# Nanobody edits against a Parcubacteria asparaginase-domain protein

Target, an L-asparaginase N-terminal domain-containing protein from the Parcubacteria group: MGKSVVRVIATGGTIDEDHSDPVTGKSRFTHSHVPEMLVGAGVMNDVTFELLMLKDSSDINEGDRKKILERCLSCPEKRIVITHGTNTMVETAVMLGKNIFGKTVVLVGAFVPFTRKGSDAVPNLRYAVAKARQLPPGVYVAMNGQVFSWDNVRKNKKGLIFESS

Starting nanobody (VHH): QVQLAETGGGLVQPGGARTLSCAASESSSNVFLMGWYRQAPGKPRELVAEIFLSGRTNYGDSLKGRFTISRDNAANTVNLQMNNLAPEDTALYYCNALGVRNYRIKEYWGQGTQVTVSS

Co-folded model of the target and the binder:
Amino acid sequence: MGKSVVRVIATGGTIDEDHSDPVTGKSRFTHSHVPEMLVGAGVMNDVTFELLMLKDSSDINEGDRKKILERCLSCPEKRIVITHGTNTMVETAVMLGKNIFGKTVVLVGAFVPFTRKGSDAVPNLRYAVAKARQLPPGVYVAMNGQVFSWDNVRKNKKGLIFESS
Amino acid sequence: QVQLAETGGGLVQPGGARTLSCAASESSSNVFLMGWYRQAPGKPRELVAEIFLSGRTNYGDSLKGRFTISRDNAANTVNLQMNNLAPEDTALYYCNALGVRNYRIKEYWGQGTQVTVSS
């Protein structure tokens, strides 16, 4: 029965940011707001939630990506959403895409923290959960109404957007 | 399992004040929303106030300004300060919580504590 349920795994990034470090600009965290977002997105009864880590994506290293991969492979759900910081999201997507073949995995983040007015966090999360239910097995990035395969995506540094590569 | 222990109910005079308290049995990081609902005789249960782990609050439409919710995350408790109470505030008050357990979001309810405002 967990096969139709989506697992949401939180790893940090702007989506969960409480504030940014005034010197480094890195996201700082007190807890994950993702459970609150799932309530606001109207999907709380359709998901499971796992807090794996809370890191600015620039601080996510190879060991962290291996932990993310391990959790994707070992959890019972076939459909997974990962909240992740946008700067290194594609690096994580590539590692997962090379190593996951029988599951649908969707990486998602936000450009505006959930804690601020006008945030894209809840709409992005709602979209990602919907896409995780619909997309064929594979690894994807879903941001601001667009979906990209892990092997055909980049972050446009000048525009703060994701696009086909 | 999360258990919610309510205190603070009882009889109060019109215009009076009362504080309701609710303690959750699990850590605050697993319980991300706590709040209060009430049910008066013959009426549906309604939201009084709720507070997220972040400190964000929501109040029932007619209750803002007289009632204040606060949360002590370290003590895993929520308090509802009720001021200027009137007979229409007479109700059974229920603590409510949302938390994450075994990877699922679960809803928990207290047994309720009666507040009676005598005319």

The site on the target spans helical residues P35, E36, L38, V39 and M44, a strand running from V47 to E50, R7 on another strand, and H31 in a loop. The binder's CDR1 and CDR2 gather around target E36, while CDR3 reaches from the helical surface to the strands. Numbering is sequential along each chain, not by an antibody scheme.

All structures and binding effects described here are computed, not measured. Each variant is built on the best design so far, called the parent.

## F52I and Y103L

Binder F52, in CDR2, rests against target E36. Binder Y103, in CDR3, lies across target R7, T48, F49 and E50, with a backbone-to-backbone hydrogen bond to F49. Making both aliphatic is predicted to impair binding severely.

L103 keeps the hydrogen bond but loses target R7, I52 adds target F114, and binder L98 shifts from target M44 to V39. Either lost ring could be responsible.

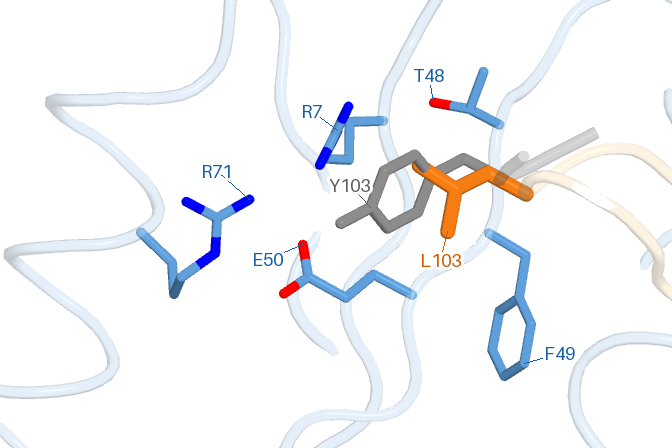
Y103L beside target R7, T48, F49 and E50, with the old side chain gray, the new one orange and target residues blue. These views use one predicted model apiece and draw its polar contacts as dashes; the text follows the consensus of the predictions, so the two can differ.

## S28G and G99A

Neither binder S28 in CDR1 nor G99 in CDR3 touches the target steadily. With both edited, the predicted verdict is improved binding, and this variant becomes the parent.

The new residues make no steady contact either. Moving a flexible glycine out of CDR3 and placing one in CDR1 may help the loops adopt their bound shapes.

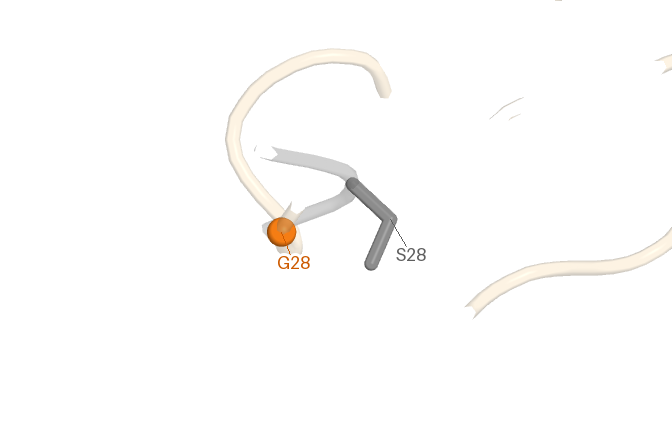
S28G, with no target residue near enough to draw.

## F32Y and I105S

Binder F32, in CDR1, covers target P35, E36 and V39, while I105, in CDR3, meets target L38 and M44. With these edits, the binder likely ranks far below the parent.

No reliable pose emerges. Both edits put hydroxyls against a largely nonpolar surface, and serine also removes bulk, so either may spoil the fit.

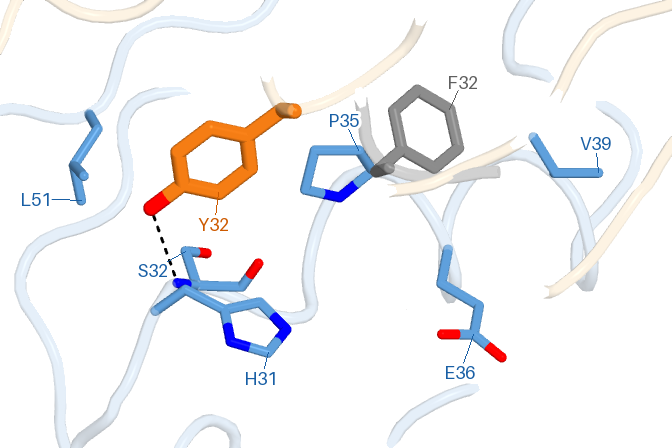
F32Y near target P35, E36 and V39.

## S29L

Binder S29, in CDR1, has no lasting target contact. Leucine here presumably makes the binder inferior to the parent.

L29 also stays clear of the target, but the parent's hydrogen bond from binder S54 to target E36 disappears, suggesting an indirect disturbance of CDR2.

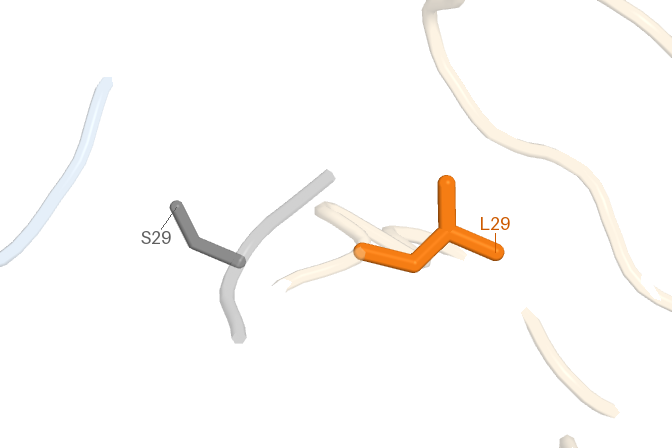
S29L, with the old binder laid onto the new pose and no target residue in range.

## F32G and I105P

These edits replace the binder side chains covering target P35, E36 and V39 (F32) and L38 and M44 (I105). Modelling suggests much looser binding.

The binder cannot be placed with confidence. Glycine removes the ring and proline constrains the CDR3 backbone, plausibly dismantling the hydrophobic contact with the helices.

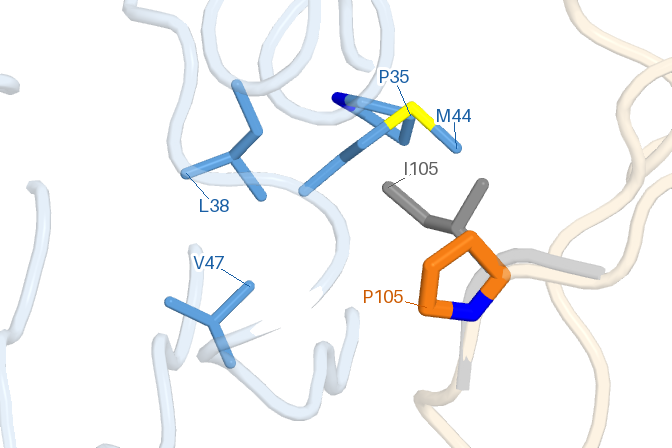
I105P beside target P35, L38, M44 and V47, with the variant laid onto the parent's pose.

## L53I

Binder L53, in CDR2, leans on target H31. Changing it to its isomer is predicted to impair binding.

I53 still touches H31, so the contacts offer no explanation. Branching closer to the backbone may suit this loop less well.

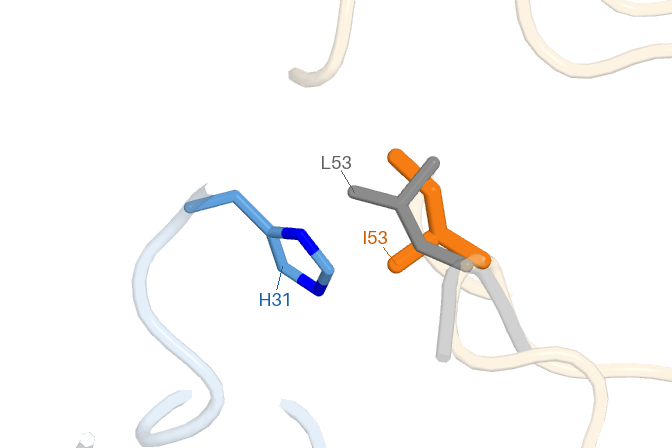
L53I beside target H31.

## F52M

Binder F52 sets its ring against target E36. If methionine is introduced, binding is expected to weaken.

M52 retains that contact. A flexible chain probably supports the glutamate less well than a flat, rigid ring.

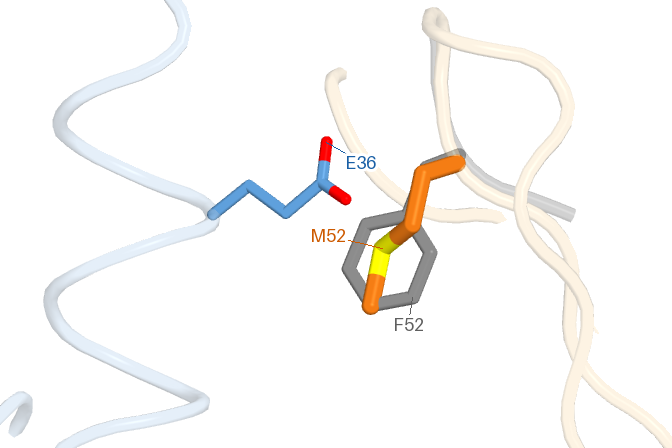
F52M beside target E36.

## Y103F

Binder Y103 spans target R7 and T48 through E50. Without its hydroxyl, the binder likely ranks alongside the parent, which stays in place.

F103 preserves all these contacts, including the backbone hydrogen bond to target F49. The hydroxyl therefore appears dispensable.

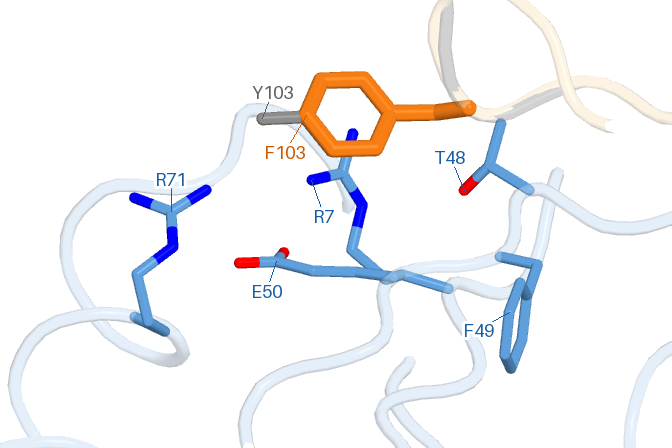
Y103F beside target R7, T48, F49 and E50.

## L98N and Y103T

In CDR3, binder L98 touches target M44 and Y103 covers the target strands. Small polar replacements presumably leave the binder far inferior to the parent.

There is no dependable pose. Asparagine is a poor partner for methionine and threonine cannot cover what a ring does, though their effects are not separable here.

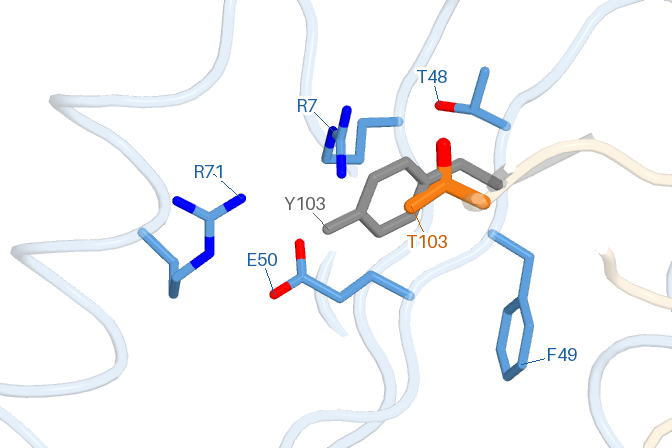
Y103T near target R7, T48, F49 and E50.

## V100I and I105W

Binder V100, in CDR3, sits against target P35 and F49, and I105 against target L38 and M44. The modelled complex suggests that enlarging both loosens binding.

W105 adds target P35 and V47 and hydrogen bonds to the target backbone at M44 and V47. However, I100 loses target P35, binder F32 loses target E36, and binder Y103 loses target T48. The extra bulk may displace neighbours, outweighing the new contacts.

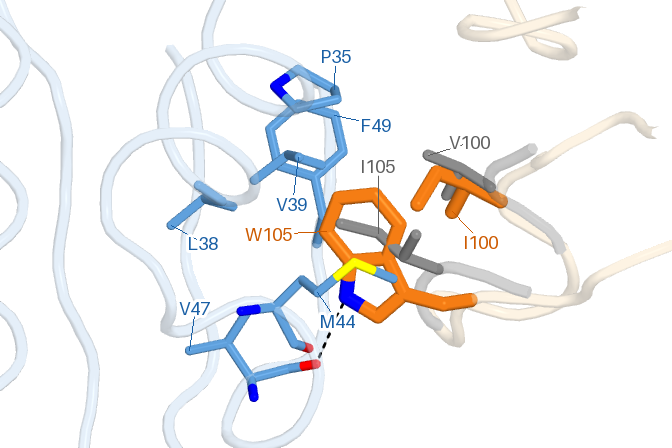
I105W and V100I among target P35, L38, M44, V47 and F49.

## L53N and R104V

Binder L53 contacts target H31, and R104, in CDR3, lies along target T48. Editing both brings a large predicted loss of binding.

N53 stays against H31 and gains a hydrogen bond to it, while V104 hardly reaches T48. Losing either leucine's nonpolar surface or arginine's reach could account for the result.

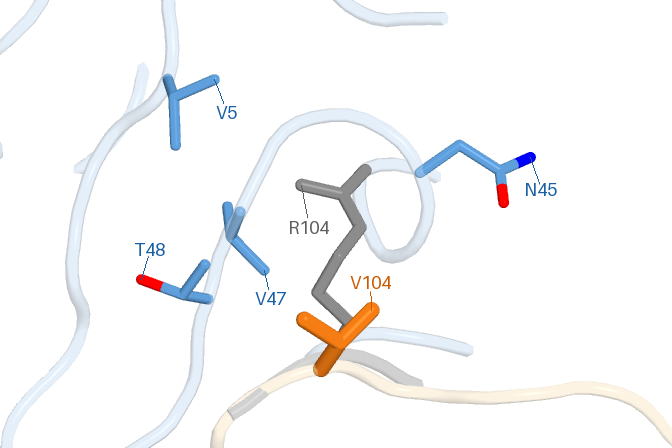
R104V near target V5, N45, V47 and T48.

## F52H and R104M

Binder F52 adjoins target E36, and R104 adjoins target T48. With histidine and methionine introduced, the computed verdict is much weaker binding.

H52 hydrogen bonds to target E36, but binder S54 stops doing so, apparently trading one bond for another. M104 only grazes target T48, and binder L98 moves from target M44 to V39. Neither edit can be singled out.

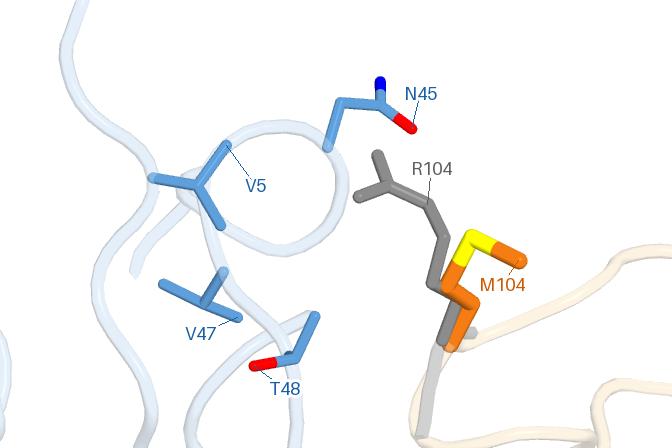
R104M near target V5, N45, V47 and T48.

## S54D and R104L

Binder S54, in CDR2, hydrogen bonds to target E36, while R104 touches target T48. With these edits, the binder likely falls far below the parent.

The pose is unresolved. Aspartate would put a negative charge beside target E36, making repulsion plausible, although the loss of R104 may also contribute.

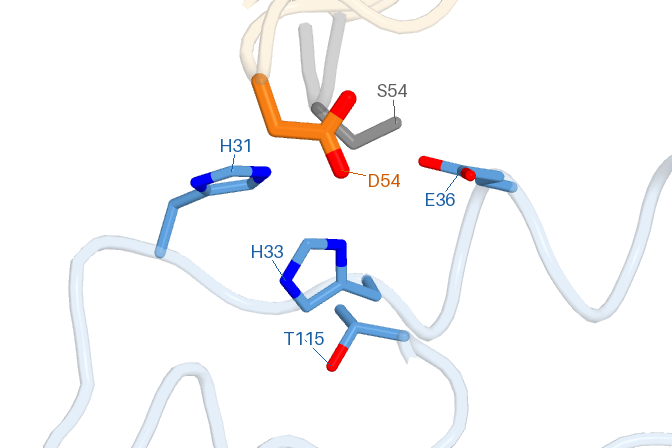
S54D near target H31, H33 and E36.

## F52Y and R101Y

Binder F52 contacts target E36, whereas R101, in CDR3, has no steady partner on the target. Tyrosine at both presumably makes the binder superior, and this variant becomes the parent.

Y52 keeps the E36 contact and Y101 forms no stable one, so the contacts do not explain the gain or assign it to either edit. Unlike isoleucine, methionine and histidine, tyrosine does preserve the six-membered ring at 52.

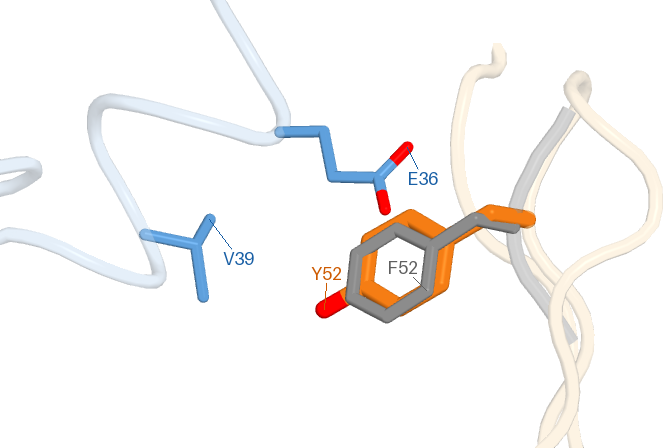
F52Y beside target E36 and V39.

## V100F and Y103H

Binder V100 meets target P35 and F49. Y103 touches target R7, T48 and E50 and bonds to the F49 backbone. Modelling suggests that these edits loosen binding greatly.

No credible pose is found. Phenylalanine may crowd position 100, while histidine offers a smaller, more polar ring at 103.

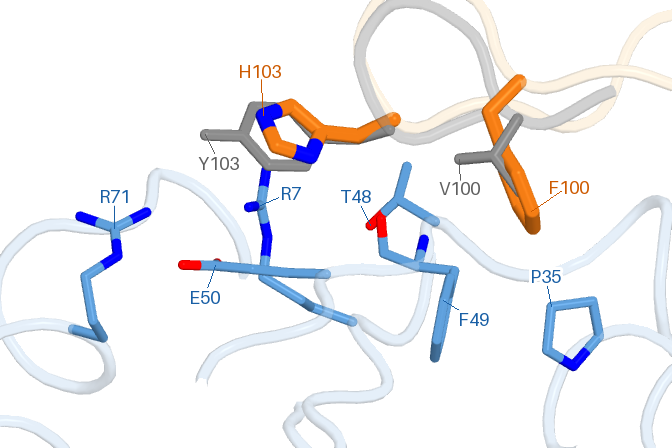
Y103H and V100F near target R7, P35, T48, F49 and E50.

## E107R

Binder E107, late in CDR3, makes no steady target contact. Reversing its charge is predicted to enhance binding, and the edit is kept.

R107 has no steady contact either. Longer-range electrostatics or a change in loop conformation might be responsible.

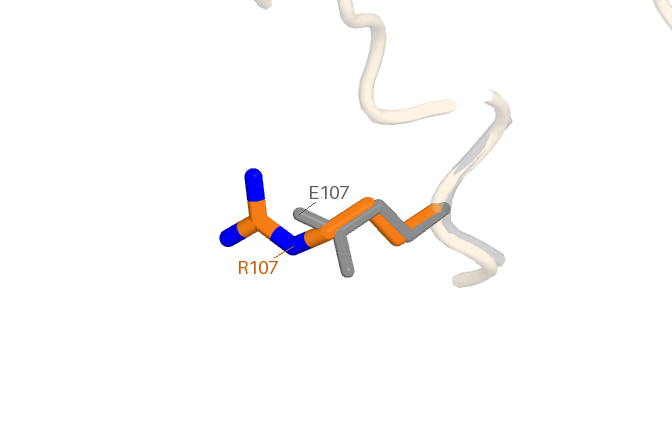
E107R, with no target residue close enough to show.

## The best design and what the target wants

Best sequence: QVQLAETGGGLVQPGGARTLSCAASESGSNVFLMGWYRQAPGKPRELVAEIYLSGRTNYGDSLKGRFTISRDNAANTVNLQMNNLAPEDTALYYCNALAVYNYRIKRYWGQGTQVTVSS

It carries S28G, G99A, F52Y, R101Y and E107R, and is predicted to bind far better than the start, with a confidently modelled interface. Of the edited residues, only Y52 touches the target steadily.

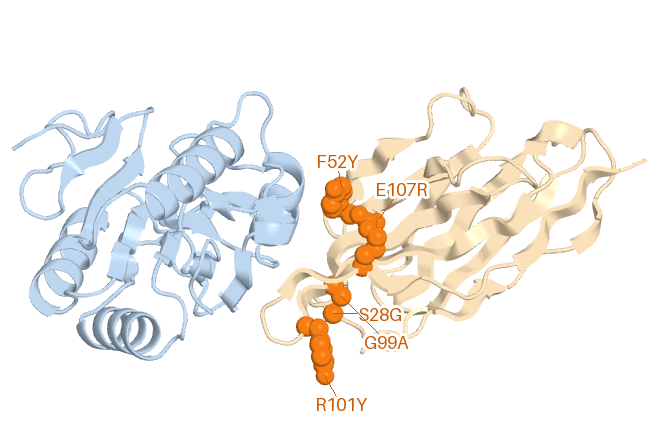
The whole final complex, target pale blue and binder pale orange, with side chains that differ from the start as orange spheres.

The predictions favor keeping the hydrophobic core: binder F32 over target P35 and V39, L98 and I105 against target M44 and L38, and a compact V100 against target F49. Along the target strand, they favor tyrosine or phenylalanine at binder 103, with its backbone bond to F49, and arginine at 104 beside T48. Around target E36, they favor a six-membered aromatic ring at binder 52, a hydrogen bond from S54 and the salt bridge from R56, which is never edited. Leucine at binder 53 suits target H31.

They disfavor shrinking the core, making it polar, enlarging binder 100 and 105 together, leucine at 29, and an acid beside target E36. Much of this evidence comes from paired edits, so individual preferences remain tentative. Added hydrogen bonds do not guarantee a predicted gain, and loop positions outside the contact surface deserve attention, since every improving variant includes an edit there.